The target is an ArsC/Spx/MgsR family protein from an unclassified Enterococcus.

Target sequence: MLTVYSSQNCTSSIKTKRWLEKNNVDFIEKSIAPQSMKSKDIKLLLRMIEDGPSELLNIYYKNIYCEFINHLNINELKFFLNDKPYVIQTPILVDEFRIVTGYNEFELLRFLPKRIERFDLASI

Starting antibody Fv, with its heavy chain (HC) and light chain (LC) each numbered sequentially: VH: EVQLQQSGPELVKPGASVKISCKASGYTFTLPLLNWVKQSHGKSLEWIGDIHLEEGIASYNQKFKARATLTVDKSSSTAYMELRSLTSEDSAVYYCVKILVDVENDKLDFVWGTGTTVTVSS VL: DIVMTQSPASLAVSLGQRATISCRASKSDSKYVGKQVHWYQQKPGQPPKLLIYLASKLASGVPVRFSGSGSGTDFTLNIHPVEEEDVATYYCQHIGLFTTTFGSGTKLEIK

Structure prediction before any mutation:
């Protein structure tokens, strides 16, 4: 089941949700806001990323926090992301197989049902 | 060019509050994060807190959390720092600071406000 | 909370020579091992100016004669060659989870 972590006032989150709806992709939406991230959310995201929590950062905040965030334990990471949710690159799309951050139409095709992939590329 | 203009000097009595402003101009591609820093005369710097100018989300140094309030007026691009229950130890220059990030060149810099001198005297 | 101890408190260096300023964090906890230190220059009557961020990265417009190194608890700012315009007070800053902490400052003078 696809989960979409989104934030208010994020153009990329709005575009992504609209794209998924247009393409009939079911998803659960979770809002990123102060104190909104639970331990289970942090564990899920950490399980799916390859190079550490800095993959979750907006590129502008990487220069400030990359070294710092990658050394945090789970509880510290939860505190940091809940204290400063705006540092997270939204949207975050995650299912059983993959994680995608930001709006990327090429990467979004991976969430389509396999039977549709061939025909829906022509209609985009 | 990004510039941060702060409100003028304040002379206040012990126990009072002060509210200082910081207005950004020339605003392009800077982080929407504004920091507040205190510097007592001839002494080092202390971080008070930061605020996200779009979301209004503030973080505080625990030393100041009980007495400081950071706010933003989005319509005027003006941030405010209020400090309450002033003592002579609060006499200082207060700066607002924004971070510039150049992702393409992997560079970081800071833009400092003009500074606001607060003098607490009886 | 972390205390940042700078040394020396003041330093006199001849033109063209090397100035070395040290900053040490009070905690030896490796949890913050990395490069969470910035260096600033401040001249009288002016706000601080960023020189080095993340221990060793040079800020925009800063001359290459400034360099930084270190990780964990011990950090160093080097100025080589020292020029007359480098007369200033230098501060380190550590970035922590809950707060940031500045060093006490090092005043650089020309002999």
């Amino acid at each position: 089941m696809l989960t979409v972590y989104s934030s208010q006032n994020c153009t990329s989150s709005i575009k992504t949700k609209r794209w998924l709806e247009k393409n009939n992709v079911d998803f659960i939406e979770k809002s990123i806001a102060p104190q909104s991230m639970k331990s289970k959310d942090i564990k899920l995201l950490l399980r799916m990323i390859e190079d550490g929590p800095s993959e979750l950062l907006n590129i502008y905040y990487k220069n400030i926090y990359c070294e710092f965030i990658n050394h945090l334990n789970i509880n510290e990471l939860k505190f940091f992301l809940n204290d400063k949710p705006y540092v997270i690159q939204t949207p975050i799309l995650v299912d059983e197989f993959r994680i995608v951050t930001g709006y990327n139409e090429f990467e979004l095709l991976r969430f389509l049902p396999k039977r549709i992939e061939r025909f829906d590329l022509a209609s985009i | 060019e990004v510039q941060l203009q702060q409100s003028g000097p304040e002379l206040v009595k012990p126990g009072a509050s002060v509210k200082i402003s910081c207005k950004a101009s020339g605003y392009t591609f800077t982080l929407p994060l504004l920091n507040w820093v205190k510097q007592s005369h001839g002494k080092s710097l202390e971080w008070i807190g930061d605020i996200h100018l779009e979301e209004g989300i503030a973080s505080y140094n625990q030393k100041f959390k009980a007495r400081a309030t950071l706010t933003v007026d989005k319509s005027s691009s003006t941030a405010y720092m209020e400090l309450r229950s002033l003592t002579s130890e609060d006499s200082a220059v207060y700066y607002c600071v924004k971070i510039l990030v150049d992702v393409e060149n992997d560079k970081l810099d800071f833009v400092w406000g003009t500074g606001t001198t607060v003098t607490v005297s009886s | 909370d972390i205390v940042m101890t700078q040394s020396p408190a003041s330093l006199a260096v001849s033109l063209g020579q090397r100035a070395t300023i040290s900053c040490r964090a009070s905690k030896s906890d490796s949890k913050y091992v990395g490069k969470q230190v910035h260096w600033y220059q401040q001249k009288p009557g002016q706000p601080p100016k960023l020189l080095i961020y993340l221990a060793s990265k040079l800020a925009s417009g800063v001359p290459v004669r400034f360099s930084g190194s270190g990780s964990g608890t011990d950090f160093t700012l080097n100025i080589h060659p020292v020029e007359e315009e480098d007369v200033a007070t230098y501060y380190c800053q550590h970035i922590g989870l809950f707060t940031t902490t500045f060093g006490s400052g090092t005043k650089l003078e020309i002999k």

Every structure and every statement about binding here comes from computation, not measurement.

Relative to the starting design, would changing LC tyrosine 32 to leucine and LC leucine 97 to tryptophan be expected to raise or lower binding? Neither; it is predicted to stay about the same. In CDR-L3, LC Leu97 rests against the target's Phe68, Glu76, Phe79 and Phe80, and tryptophan keeps these partners while adding Leu72. In CDR-L1, LC Leu32 loses the tyrosine's faint touch on target Phe68. The largely hydrophobic patch seems to have room for a bigger side chain, but the starting design remains the running best.

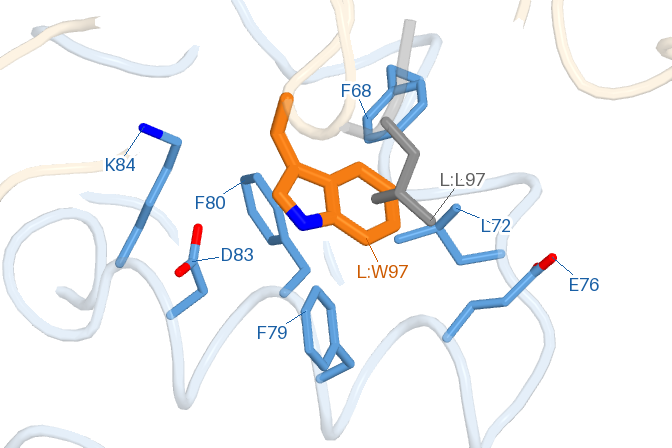
LC leucine 97 to tryptophan near target Phe68, Leu72, Phe79 and Phe80, with the old binder laid onto the new pose, the old side chain gray, the new one orange and target residues blue. Here and below, any dashes link polar atoms that lie close in one sampled model; only those that persist from model to model count as bonds in the text.

Is LC lysine 35 to arginine predicted to hurt how this binder sticks to the target? No, likely no real effect. The CDR-L1 lysine has no lasting contact, whereas arginine forms a salt bridge with target Glu67. Such pairs often gain little when water competes for the charges, which may apply here. The substitution is not kept.

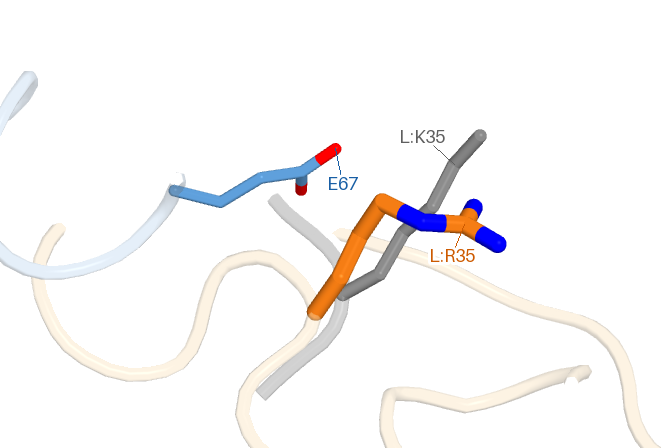
LC lysine 35 to arginine beside target Glu67.

Does HC lysine 107 to glycine render the binder less effective? No; it is predicted to be about equally effective. This CDR-H3 position only grazes target Asn63 with either residue, so the lysine probably contributes little. LC Leu97 trades target Glu76 and Phe79 for Tyr65, and the running best stands.

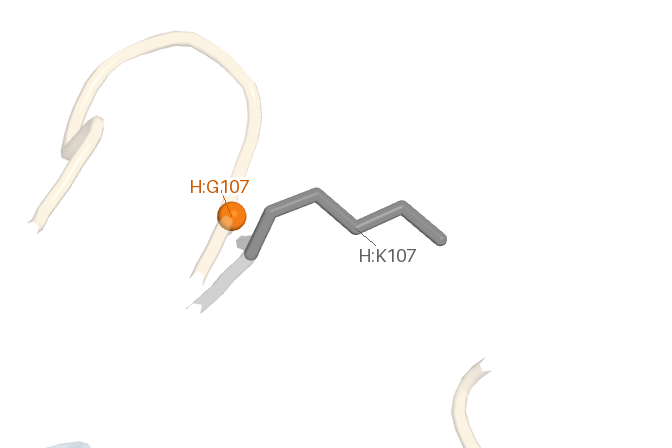
HC lysine 107 to glycine, with no target residue near enough to draw.

Would LC leucine 54 to isoleucine be expected to raise or lower binding? Most likely neither. In CDR-L2, leucine brushes target Asn63 and Ile64, and isoleucine only Asn63. A conservative swap at the fringe has little to alter, and although LC Tyr32 gains a hydrogen bond to target Glu76, the mutant is set aside.

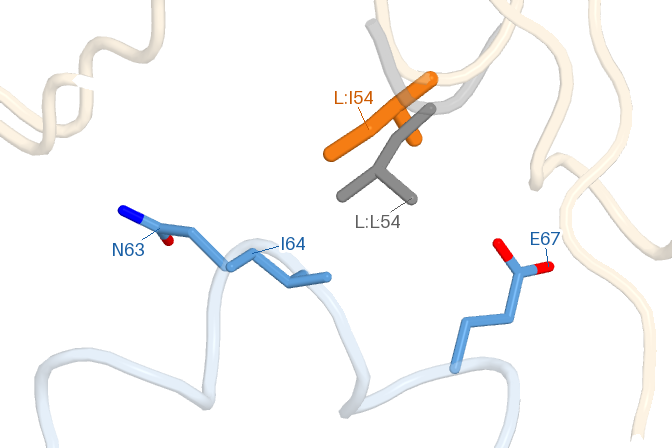
LC leucine 54 to isoleucine near target Asn63, Ile64 and Glu67.

Would HC leucine 31 to arginine, with LC leucine 97 to glutamate, hurt predicted binding? Yes, it is expected to hurt badly. HC Leu31, in CDR-H1, lies against target Tyr60 and Tyr61, and LC Leu97 against the phenylalanine patch. The mutant cannot be placed reliably, so its contacts are unknown. Burying charges is a plausible cost, especially a glutamate near target Glu76, but either substitution could be responsible. Both are dropped.

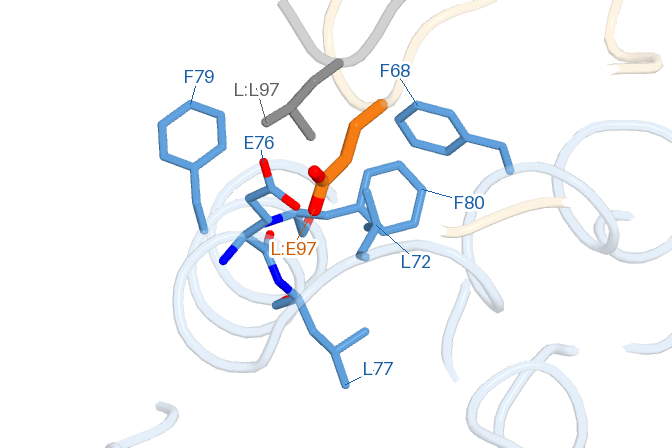
LC leucine 97 to glutamate, laid onto the earlier pose near target Phe68, Glu76, Phe79 and Phe80.

Do LC tyrosine 32 to isoleucine and LC phenylalanine 98 to tyrosine make the binder less effective? No, it is predicted to be more effective. LC Ile32 settles against target Phe68, which the tyrosine only skimmed, and LC Tyr98 preserves the CDR-L3 ring contact with target Phe79. HC Phe29 also reaches target Tyr60. Closer hydrophobic contact may explain the gain, though neither substitution can be credited alone. Both enter the running best.

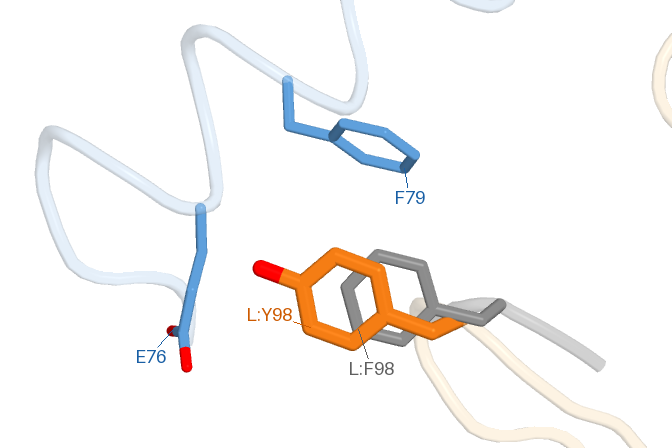
LC phenylalanine 98 to tyrosine beside target Glu76 and Phe79.

Relative to the new running best, would HC lysine 107 to histidine and LC leucine 97 to glutamine be expected to raise or lower binding? They are predicted to lower it sharply. LC Gln97 hydrogen-bonds to the backbone of target Glu76 and still meets Phe68, but gives up Phe79 and Phe80. HC His107 loses only a glancing contact with target Asn63. Since glycine is tolerated there, the polar glutamine on a greasy surface is the likelier cause. Neither is kept.

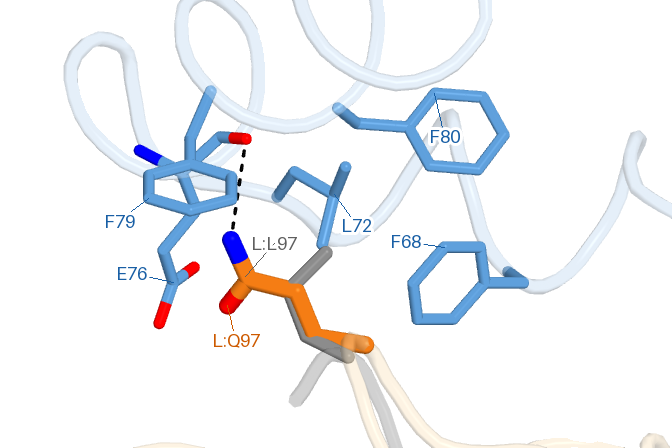
LC leucine 97 to glutamine among target Phe68, Leu72, Glu76, Phe79 and Phe80.

Would HC leucine 31 to valine, with LC tyrosine 98 to histidine, hurt predicted binding? No, little change is expected. The shorter HC Val31 still reaches target Tyr60 and Tyr61, and LC His98 offers another flat ring to Phe79. Both positions keep their partners, which fits the outcome, and the running best is unchanged.

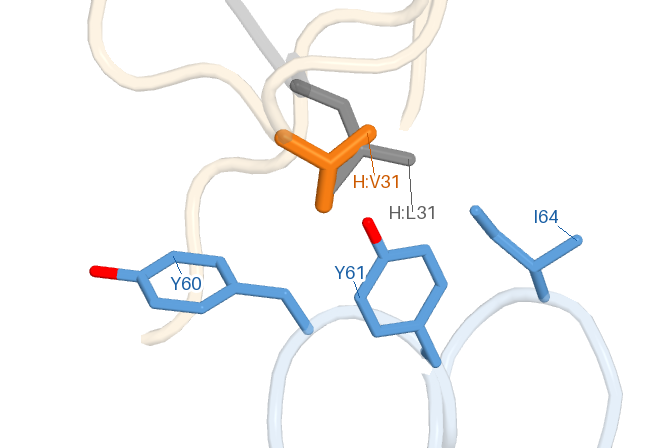
HC leucine 31 to valine near target Tyr60, Tyr61 and Ile64.

Do HC leucine 31 to glutamine and HC glutamate 54 to asparagine render the binder less effective? No, more effective, according to the prediction. HC Gln31 keeps target Tyr60 but releases Tyr61, while HC position 54, in CDR-H2, has no stable contact before or after. Target Tyr60 exchanges HC Phe29 and Val103 for HC Pro32 and Leu33, and gains a backbone hydrogen bond from HC Ile99. The benefit may lie in this reseating of the loops. Both substitutions are carried forward.

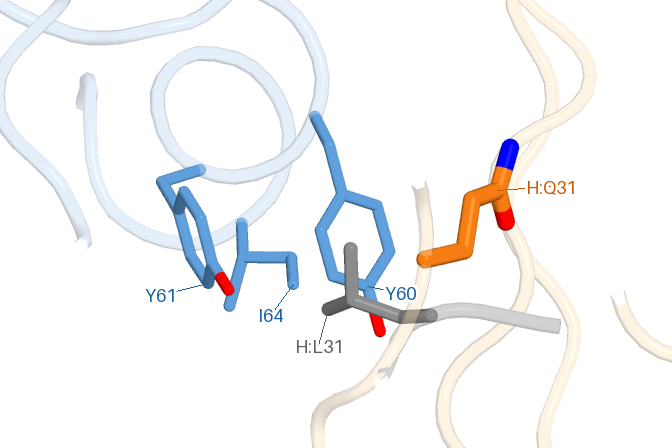
HC leucine 31 to glutamine near target Tyr60, Tyr61 and Ile64.

Would HC aspartate 50 to serine and LC leucine 97 to tyrosine be expected to raise or lower binding? A large drop is predicted. HC Asp50, in CDR-H2, forms a salt bridge with target Lys84 that serine cannot reproduce, and tyrosine would bring a hydroxyl to the phenylalanine patch held by LC Leu97. With no dependable pose for the mutant, these remain possible causes only. It is discarded.

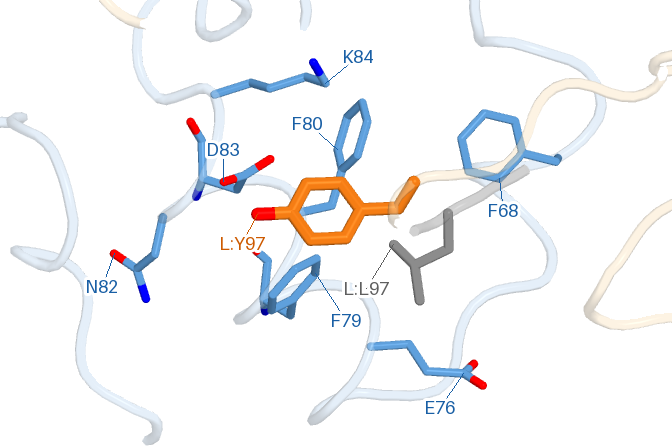
LC leucine 97 to tyrosine, laid onto the earlier pose near target Phe68, Phe79, Phe80 and Lys84.

Is HC histidine 52 to aspartate predicted to hurt binding? No, it is actually expected to help. Both residues hydrogen-bond to target Tyr61 and lean on Tyr86, so the differences lie around them. HC Pro32 now meets target Tyr61, the HC Leu33 backbone bonds to Tyr60, and HC Asp50 bonds to Tyr86. A carboxylate is a good acceptor for a tyrosine hydroxyl, and its smaller size may let the neighbors draw closer. This mutant becomes the running best.

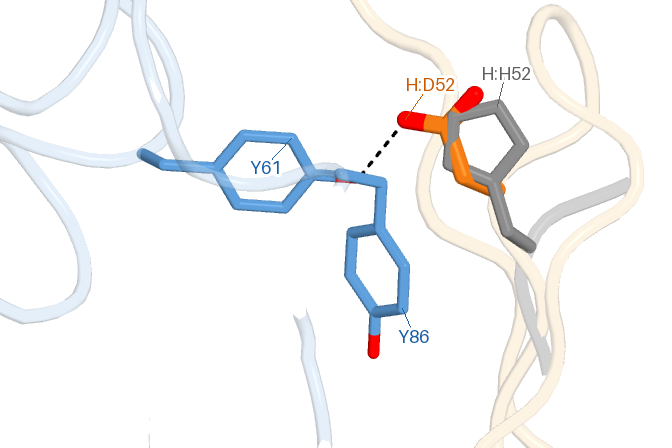
HC histidine 52 to aspartate beside target Tyr61 and Tyr86.

Do HC proline 32 to phenylalanine and HC leucine 33 to serine make the binder less effective? Yes, it is predicted to be far less effective. HC Phe32 keeps target Tyr60 but loses Tyr61. HC Ser33 retains Tyr61 and moves its backbone hydrogen bond there, abandoning Tyr60 and Tyr86. The HC Ile99 bond to Tyr60 also disappears. Losing proline's rigidity and leucine's bulk probably loosens the fit around these target rings, so the originals stay.

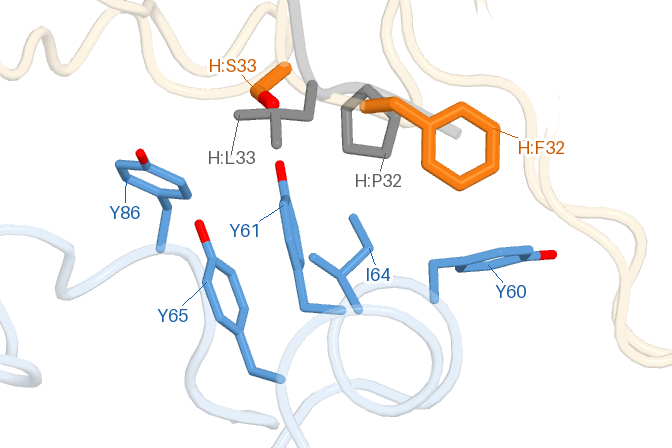
HC proline 32 to phenylalanine and HC leucine 33 to serine near target Tyr60, Tyr61 and Tyr86.

Would HC glutamate 55 to aspartate and LC leucine 97 to phenylalanine be expected to raise or lower binding? Neither, most likely. The shorter HC Asp55 nearly lets go of target Tyr86, while LC Phe97 covers the same target residues as leucine: Phe68, Leu72, Glu76, Phe79 and Phe80. As with tryptophan, a hydrophobic ring seems acceptable here, but the running best holds.

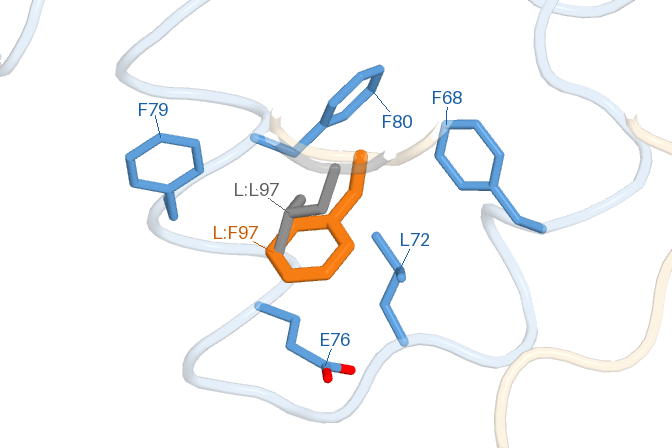
LC leucine 97 to phenylalanine among target Phe68, Leu72, Glu76, Phe79 and Phe80.

Would HC threonine 30 to valine, with HC aspartate 50 to glutamate, hurt predicted binding? No, likely no real effect. HC position 30 only brushes target Tyr60 either way. HC Glu50 loses the salt bridge but still lies along target Lys84, keeps the hydrogen bond to Tyr86 and adds one to Tyr65. Gains and losses may cancel, and neither substitution is adopted.

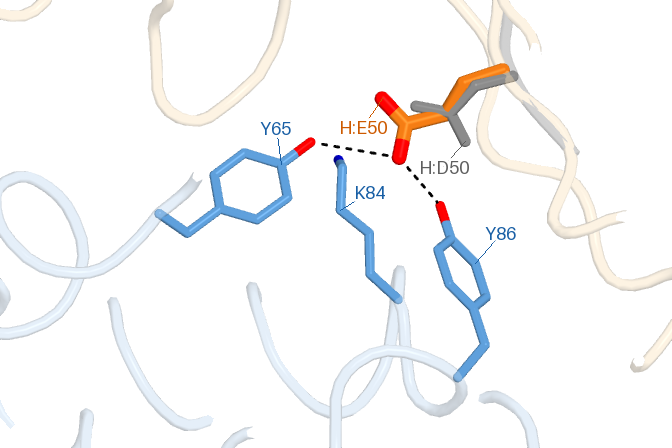
HC aspartate 50 to glutamate near target Tyr65, Lys84 and Tyr86.

Do HC glutamine 31 to isoleucine and LC lysine 35 to glutamate render the binder less effective? Yes, much less effective in the prediction. HC Ile31 extends its contact from target Tyr60 to Tyr61 and Ile64, but HC Pro32 loses both tyrosines and the HC Leu33 backbone bond to Tyr60 breaks. LC Glu35, like the lysine, just grazes target Glu67, now with a matching charge. Loop displacement, repulsion or both could be responsible, and the mutant is dropped.

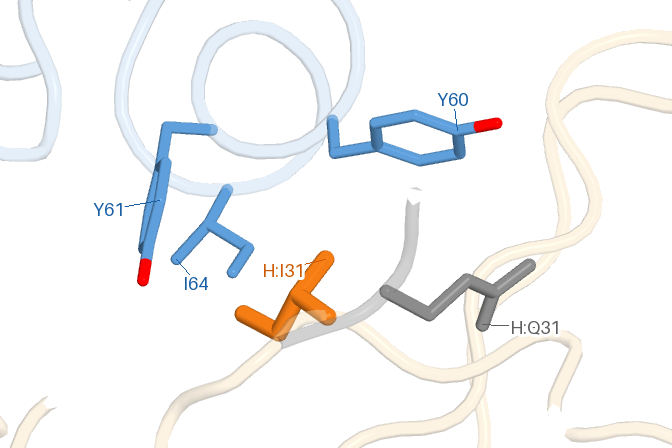
HC glutamine 31 to isoleucine near target Tyr60, Tyr61 and Ile64.

Would HC aspartate 50 to glutamate on its own be expected to raise or lower binding? Neither; it is predicted to leave binding about unchanged. Glutamate again trades the salt bridge for plain contact with target Lys84 and keeps the hydrogen bond to Tyr86, while HC Leu33 slips off that ring. The salt bridge itself therefore seems replaceable. Aspartate stays.

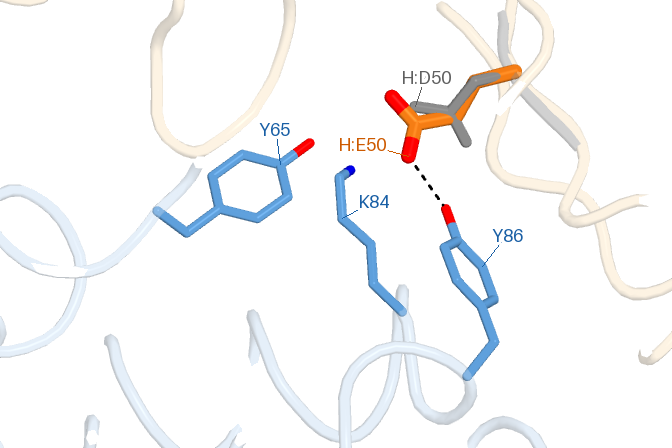
HC aspartate 50 to glutamate beside target Tyr65, Lys84 and Tyr86.

The best design overall carries LC Ile32, LC Tyr98, HC Gln31, HC Asn54 and HC Asp52, and is predicted to bind far better than the start, with a confidently modelled interface.

Final sequence: VH: EVQLQQSGPELVKPGASVKISCKASGYTFTQPLLNWVKQSHGKSLEWIGDIDLNEGIASYNQKFKARATLTVDKSSSTAYMELRSLTSEDSAVYYCVKILVDVENDKLDFVWGTGTTVTVSS VL: DIVMTQSPASLAVSLGQRATISCRASKSDSKIVGKQVHWYQQKPGQPPKLLIYLASKLASGVPVRFSGSGSGTDFTLNIHPVEEEDVATYYCQHIGLYTTTFGSGTKLEIK

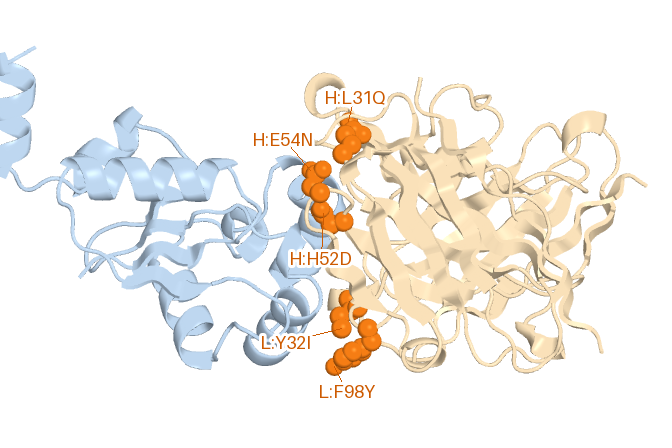
The final complex, with the target pale blue, the binder pale orange and side chains that differ from the start as orange spheres.

The predictions favor a binder that covers two aromatic regions on the target's helices. The patch around Phe68, Leu72, Phe79 and Phe80 suits a hydrophobic side chain at LC 97, whether leucine, phenylalanine or tryptophan, with a ring at LC 98 and isoleucine at LC 32 alongside. The target's Tyr60, Tyr61 and Tyr86 suit a mix of nonpolar contact and hydrogen bonds: proline and leucine at HC 32 and 33, aspartate at HC 52, and either acidic residue at HC 50, next to target Lys84. Glutamine at HC 31 accompanies this arrangement, while conservative changes at the fringe do little.

The predictions disfavor glutamate, glutamine or tyrosine at LC 97, arginine or isoleucine at HC 31, serine at HC 50, glutamate at LC 35, and replacing the HC proline and leucine pair. Each warning comes from a double mutant, so the individual blame remains uncertain.